Designing a minibinder against a DUF4259 domain-containing protein from Bacteroidota

The most distinctive residue of this site is the methionine that begins the target's chain. It lies in a loop, near helices rich in aspartate and glutamate. The structures and outcomes below are all model predictions, and none was checked by experiment.

Target sequence: MGAWGNRNFENDGAIDWLNDFLAKPSENRLKEVFHFIVDQEEFIDSDESFEALAAAEIVAAQKGAKSEDFPKEIADNKFSKVIDWELLTQLAIKVVDKILHFPGHSELRELWLESDEYEQWVSVQQDLIERLRGKGD

Starting binder, 89 residues: ELAEEILADLGPDEARVIRRILRRIERAKDGENLKALKMLLRQLGRRVRRYADSREEYYEVYREIYDEVMELIEELEARKRRRRRRRRR

The two are predicted to dock like this:
Amino acid sequence: MGAWGNRNFENDGAIDWLNDFLAKPSENRLKEVFHFIVDQEEFIDSDESFEALAAAEIVAAQKGAKSEDFPKEIADNKFSKVIDWELLTQLAIKVVDKILHFPGHSELRELWLESDEYEQWVSVQQDLIERLRGKGD
Amino acid sequence: ELAEEILADLGPDEARVIRRILRRIERAKDGENLKALKMLLRQLGRRVRRYADSREEYYEVYREIYDEVMELIEELEARKRRRRRRRRR
Repeated sequence: MGAWGNRNFENDGAIDWLNDFLAKPSENRLKEVFHFIVDQEEFIDSDESFEALAAAEIVAAQKGAKSEDFPKEIADNKFSKVIDWELLTQLAIKVVDKILHFPGHSELRELWLESDEYEQWVSVQQDLIERLRGKGD
Repeated sequence: ELAEEILADLGPDEARVIRRILRRIERAKDGENLKALKMLLRQLGRRVRRYADSREEYYEVYREIYDEVMELIEELEARKRRRRRRRRR
């Protein structure tokens, strides 16, 4: 996966997934991305991790806590119909935590460990978890 | 072309993965995006290591792509060095 920064929209996986998601947004599309991560028992591929982290940023933004690099095209939210944002928040927190702490089996974590940006990447994900929990209130 | 015959032999799931990687390499190449190419190289390197002793057909494809991206990175870094030398004046 091509990545030009450590924030959750600064990579090809996030952008490609986002463009596909925006063509037909739905709660099920968000749940599918999160469930792929939650259901893995042995190995988490980086491609699915990039997608899940982008989806988690959408959930945080819907709660009023968007990231600094959140895409301007969707900043003002068009997805608020009957989506169960509380369920998605619970799933997103589990997903980010798993990507961050699933040792030896999280490919995305391992790719960042091989770089000089690992600590910054960890900080990005910790900030996302805090925004999902609503601690900024 | 030649890559399509090789991809057909790998099966639909792995062919899909490789086509996605190739599109991302082309995008990064067109944008001269060294950071993106370096991350792609790391991902390719992990796949080369993953398959080296278990799936020789996958290993050979990923190794070839890895080598091509390495050459591209070296070319782009050389271009940046030439641009910096001109700017010193």

The starting binder met the target with its second and third helices. A script chose the swaps, all in the binder, and each variant was compared with the parent sequence, meaning the best design up to that point.

1. The first variant had phenylalanine in place of Asn33 and tyrosine in place of Lys35. Asn33, in a loop, only grazed the target's Trp4, while Lys35, in helix 3, rested against it. The pair ranked far worse and was dropped. No reliable pose emerged, so the cause was uncertain, though two new rings may have crowded Trp4.

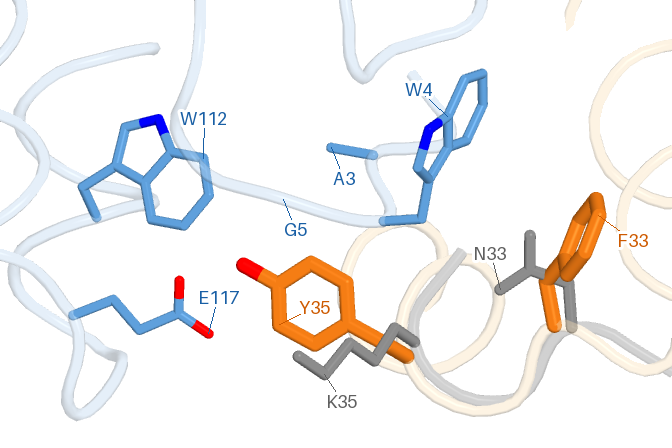
Phenylalanine in place of Asn33 and tyrosine in place of Lys35, overlaid on the parent's pose near target Trp4 and Glu117, with old side chains gray, new ones orange and target residues blue. In every panel, a dashed line is a polar contact in that particular model; the text goes by what most predictions agree on, which may be fewer bonds.

2. Next came asparagine in place of Arg42 and glutamine in place of Arg50, both in helix 3. Arg42 lay against the target's Glu114, and Arg50 touched its Phe43 and formed a salt bridge with its Glu107. The calculation disfavored this variant and could not place it with confidence. Shorter, neutral side chains probably suited this acidic edge less well.

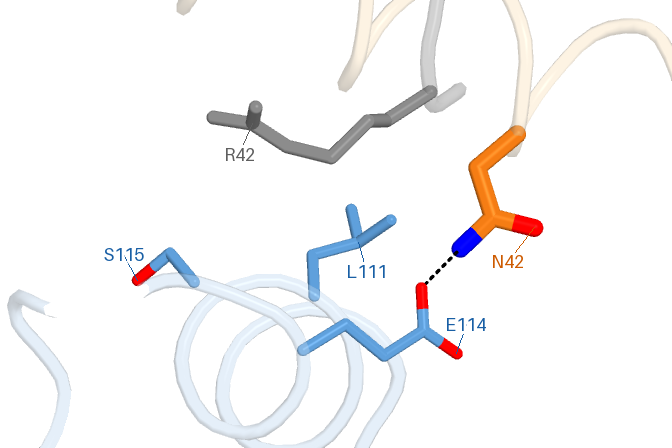
Asparagine in place of Arg42, with target Leu111, Glu114 and Ser115.

3. This variant put tyrosine in place of Arg46 and glutamine in place of Lys80. Arg46, in helix 3, lay across the target's Leu111 and paired with its Glu107, Glu110 and Glu114. Lys80, in helix 4, had no lasting target contact. The variant came out far ahead in the prediction, and both swaps entered the parent sequence. Tyr46 gave up the salt bridges but covered the target's Phe43, Glu107, Glu110 and Leu111, and the binder's Arg47 took over from Arg50 in pairing with Glu107. Gln80 stayed clear of the target, so a ring settling onto partly hydrophobic surface was the likelier explanation, although neither swap was tried alone.

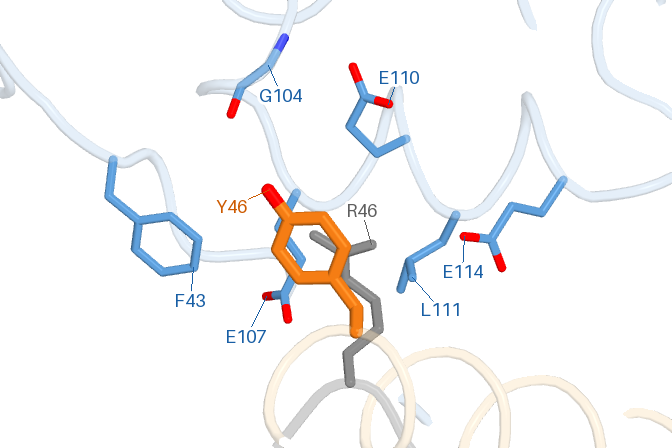
Tyrosine in place of Arg46, with target Phe43, Glu107, Glu110 and Leu111.

4. Leucine in place of Met39 was combined with histidine in place of Tyr46. Met39, in helix 3, nestled against the target's Ala3, Leu111 and Trp112, and Tyr46 covered the patch around its Phe43 and Leu111. This scored far below the parent sequence, with no dependable pose. Leucine's shorter reach or histidine's smaller, more polar ring could have left hydrophobic surface uncovered.

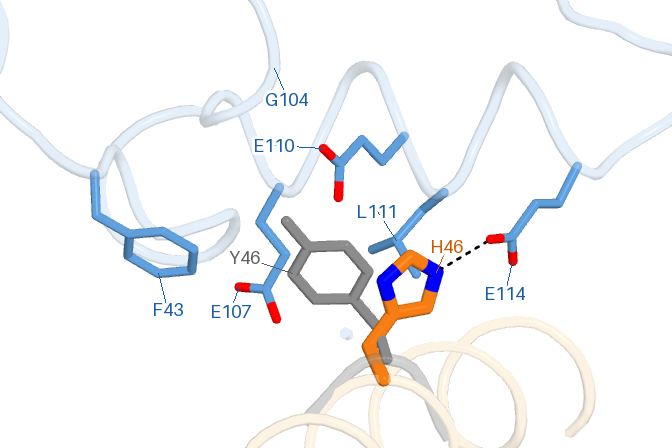
Histidine in place of Tyr46, with target Phe43, Glu107, Glu110 and Leu111.

5. In helix 2, histidine went in place of Arg24 and isoleucine in place of Arg27. Arg24 had salt bridges to the target's Asp16 and Asp47, and Arg27 to its Asp12 and Asp16. The ranking was about level, so the parent sequence stayed. His24 touched the target's Met1 and Asp12 and hydrogen-bonded to Asp16, while Ile27 only brushed Asp12. The binder's Arg23 picked up a salt bridge to Asp16, perhaps helping to offset the losses.

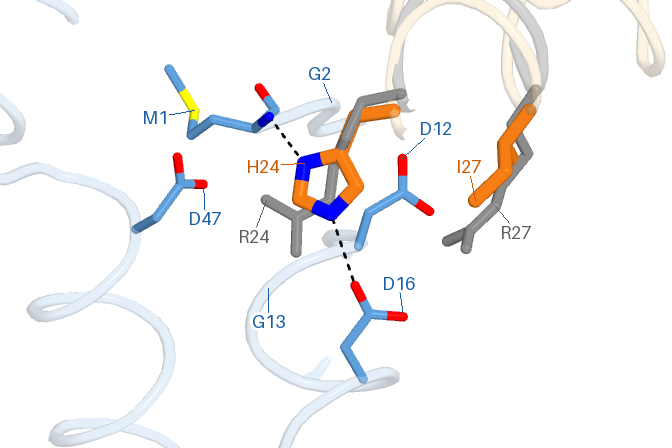
Histidine in place of Arg24 and isoleucine in place of Arg27, with target Met1, Asp12, Asp16 and Asp47.

6. Tyrosine in place of Arg27 came with methionine in place of Ala36. Arg27 paired with the target's Asp12 and Asp16. Ala36, in helix 3, sat against the target's Gly2 and shared a backbone hydrogen bond with its Ala3. The result was expected to be a much weaker binder, and its pose was unresolved. Backbones that close leave little room, so methionine may have pushed them apart, though the lost arginine could also have contributed.

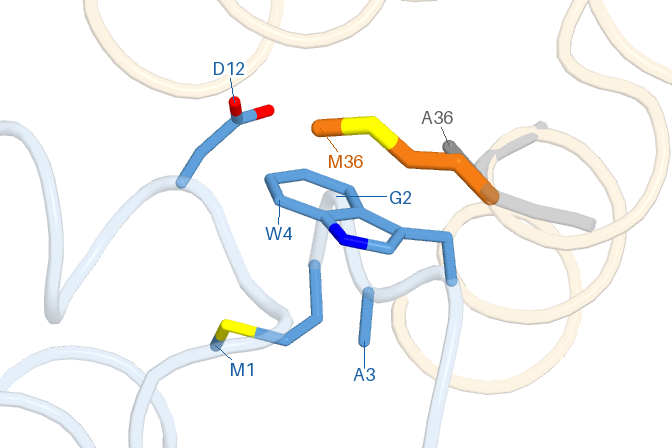
Methionine in place of Ala36, overlaid on the parent's pose beside target Gly2, Ala3 and Trp4.

7. The only swap here was glutamate in place of Gln43, a helix 3 residue that hydrogen-bonded to the backbone of the target's Met1 and touched its Leu111. It fell far behind in the prediction, and no trustworthy pose was found. Glutamate has nearly the same shape as glutamine, which pointed to chemistry as the cause. It lacks the amide's hydrogen-bond donor and brings negative charge into the middle of an acidic site.

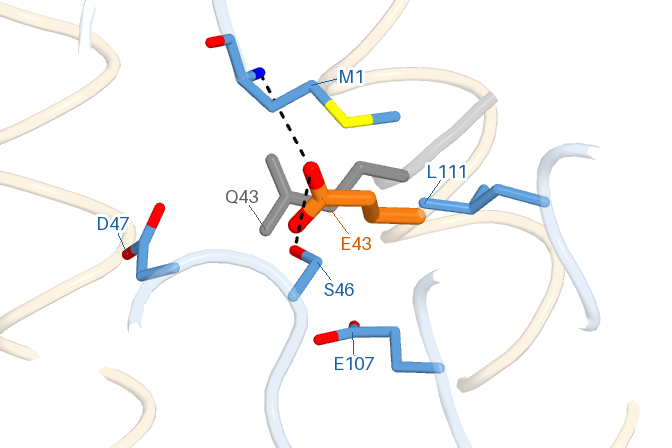
Glutamate in place of Gln43, with target Met1, Ser46, Asp47 and Leu111.

8. Leucine in place of Arg27 was tried alone, at the position that paired with the target's Asp12 and Asp16. It ranked worse. Leu27 hardly reached Asp12, and new salt bridges from binder Arg23 to target Asp16 and binder Lys35 to target Glu117 did not make up the difference. The arginine's charge therefore seemed useful, though variant 5 had tolerated its loss alongside a second swap.

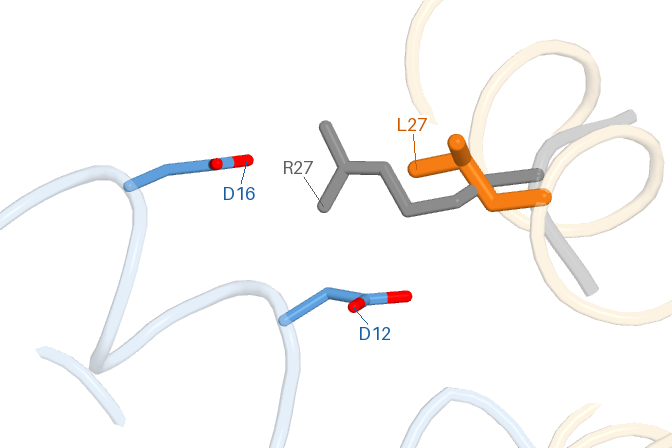
Leucine in place of Arg27, with target Asp12 and Asp16.

9. Another single swap put tryptophan in place of Tyr46, which lay on the target's Phe43, Glu107, Glu110 and Leu111. The variant scored below the parent sequence. Trp46 held on to Glu110 and Leu111 but lost Phe43 and Glu107, and the binder's Arg42 came away from the target's Glu114. The larger ring apparently fitted this patch less well.

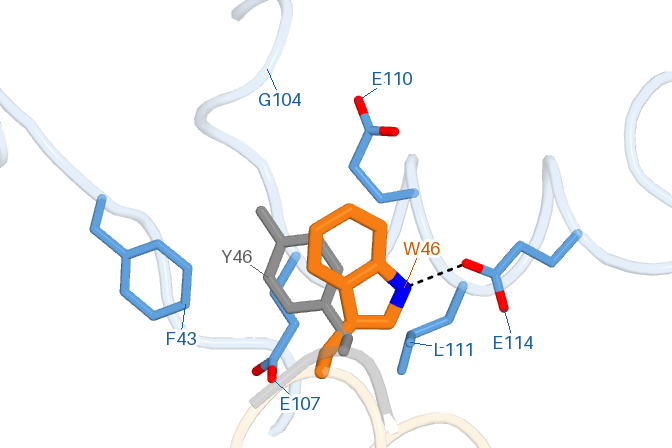
Tryptophan in place of Tyr46, with target Phe43, Glu107, Glu110 and Leu111.

10. Leucine in place of Ala36 was paired with serine in place of Arg50. Ala36 sat tight against the target's Gly2 and Ala3, and Arg50 leaned on its Phe43. The calculation strongly disfavored the pair and gave no convincing pose. Crowding at position 36 was again plausible, but so was the loss of a long, positive side chain at 50.

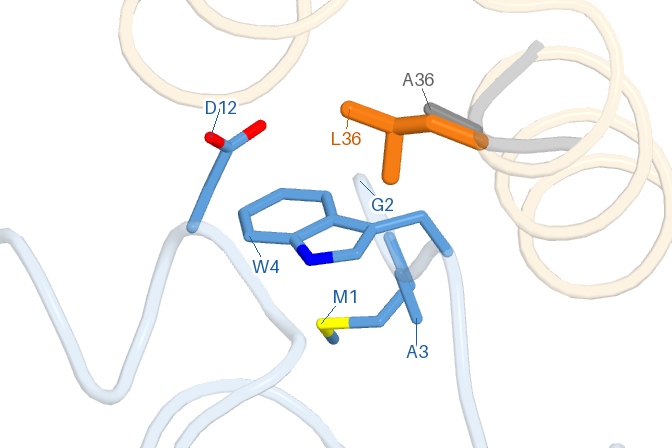
Leucine in place of Ala36, overlaid on the parent's pose beside target Gly2, Ala3 and Trp4.

11. This variant carried aspartate in place of Arg24 and arginine in place of Lys35. Arg24 touched the target's Asp12 and paired with its Asp16 and Asp47, while Lys35 rested on its Trp4. The combination ranked better and became the parent sequence. Arg35 still lay on Trp4, and it added a hydrogen bond to that residue's backbone and a salt bridge to the target's Glu117. The binder's Arg20 also gained a salt bridge, to target Glu51. Asp24 sat near the like charges of Asp12 and Asp16, so its own contacts did not explain the gain. Arg35 looked the likelier source, but no variant separated them.

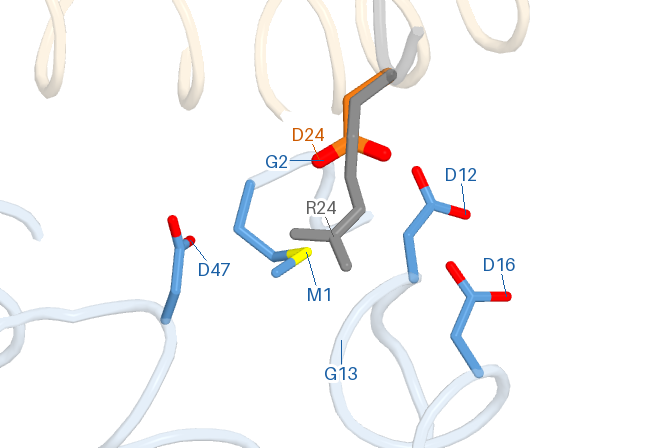
Aspartate in place of Arg24, with target Met1, Asp12, Asp16 and Asp47.

12. Valine went in place of Ala36 and alanine in place of Arg47. Ala36 touched the target's Gly2, and Arg47, in helix 3, formed salt bridges with its Asp45 and Glu107. The prediction put this far behind, without a settled pose. Branched valine may have been too bulky beside the target's loop, and alanine could not pair with the acids. Either might have been responsible.

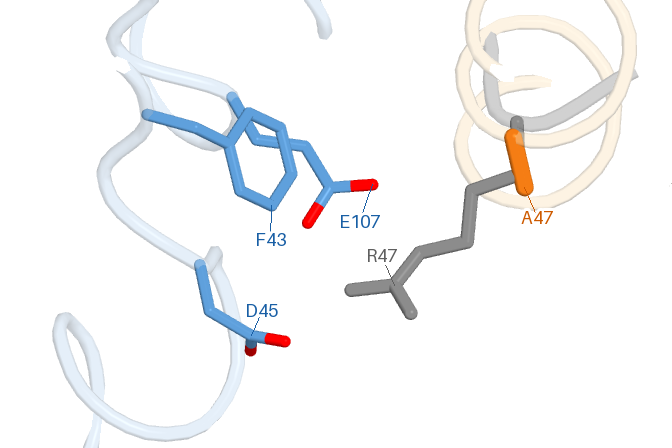
Alanine in place of Arg47, overlaid on the parent's pose near target Phe43, Asp45 and Glu107.

13. Phenylalanine in place of Arg42 came with tryptophan in place of Gln43. Arg42 hydrogen-bonded to the backbone of the target's Leu111 and lay against its Glu114. Gln43 hydrogen-bonded to the target's Ser46 and Met1 backbone. The variant ranked far worse and could not be reliably positioned. The rings probably disrupted those hydrogen bonds while adding bulk where space was short.

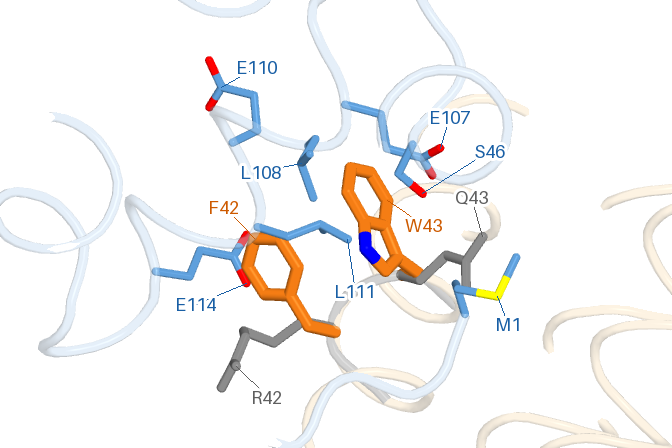
Phenylalanine in place of Arg42 and tryptophan in place of Gln43, overlaid on the parent's pose near target Met1, Ser46, Leu111 and Glu114.

14. Tyrosine in place of Leu40 changed a helix 3 residue that rested on the target's Met1 and Gly2. This swap alone gave a design expected to be a much weaker binder. Its pose was uncertain, but a long, rigid ring with a polar tip may not have fitted so near the target's backbone.

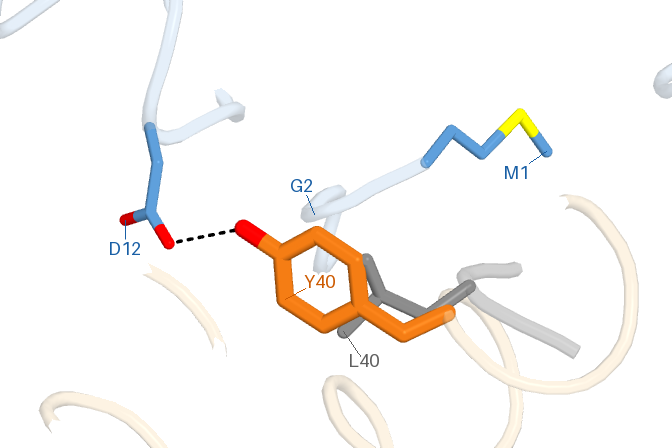
Tyrosine in place of Leu40, with target Met1, Gly2 and Asp12.

15. Tyrosine in place of Arg20 was combined with lysine in place of Tyr46. Arg20, in helix 2, touched the target's Met1 and Asp47 and paired with its Glu51. Tyr46 covered the usual patch and, in this parent sequence, also hydrogen-bonded to the target's His105. The variant scored far below, with no credible pose. Losing the ring at 46 fitted the earlier results there, although the missing charge at 20 could have mattered too.

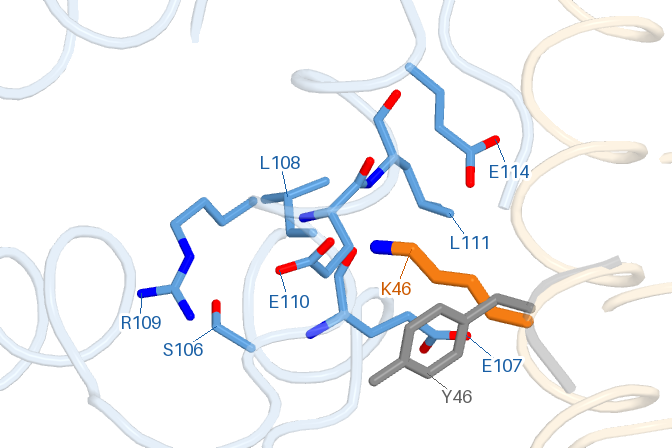
Lysine in place of Tyr46, with target Glu107, Glu110, Leu111 and Glu114.

16. Phenylalanine went in place of Met39, which touched the target's Ala3, Leu111 and Trp112. The calculation favored it, and it was kept. Phe39 retained those neighbors and also reached the target's Met1, Gly2, Phe50 and Leu108, suggesting that it filled a hydrophobic pocket more completely. The binder's Gln43 and Arg47 gained polar contacts with target Asp47, and its Arg50 paired with target Asp45. A few packing contacts were lost, including that between binder Ala36 and target Gly2.

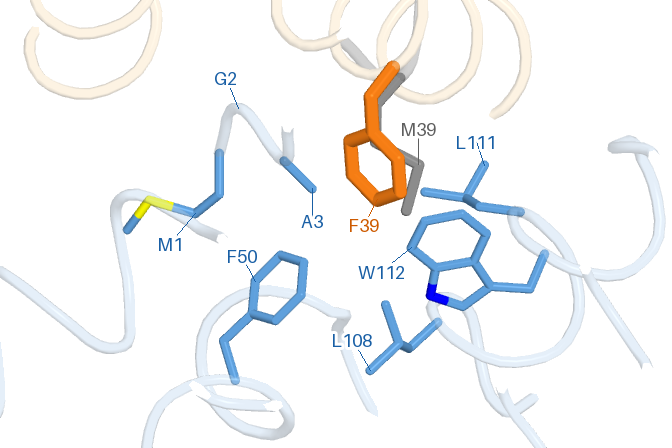
Phenylalanine in place of Met39, with target Met1, Phe50, Leu108, Leu111 and Trp112.

Variant 16 was the best design overall. It carried Asp24, Arg35, Phe39, Tyr46 and Gln80, ranked far better than the start, and had a confidently predicted interface.

Final sequence: ELAEEILADLGPDEARVIRRILRDIERAKDGENLRALKFLLRQLGYRVRRYADSREEYYEVYREIYDEVMELIEELEARQRRRRRRRRR

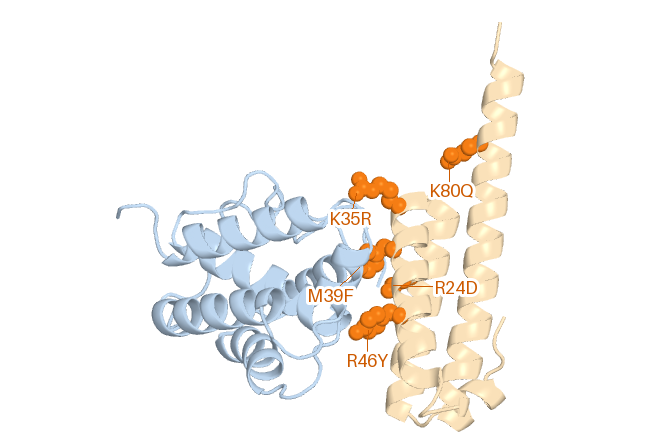
The whole final complex, with the target pale blue, the binder pale orange and the side chains that differ from the start as orange spheres.

For this target, the predictions favored a hydrophobic center on binder helix 3, ringed by positive charge. They preferred phenylalanine at 39, in the pocket lined by the target's Phe50, Leu108, Leu111 and Trp112, and leucine at 40, against its Met1 and Gly2. At 43 they favored glutamine, hydrogen-bonded to the target's Met1 backbone, and at 46 tyrosine, lying over its Leu111.

Around that center, the favored designs had arginine at 27 for the target's Asp12 and Asp16, and at 35 for its Trp4 and Glu117. Arginines at 20, 42, 47 and 50 also met the acidic rim, though of all these only position 27 was tested alone. Asp24 and Gln80 had no demonstrated benefit of their own.

The predictions argued against glutamate at 43, tyrosine at 40, tryptophan at 46 and leucine at 27. Anything larger than alanine at 36 also looked risky, although each such swap came with a second change.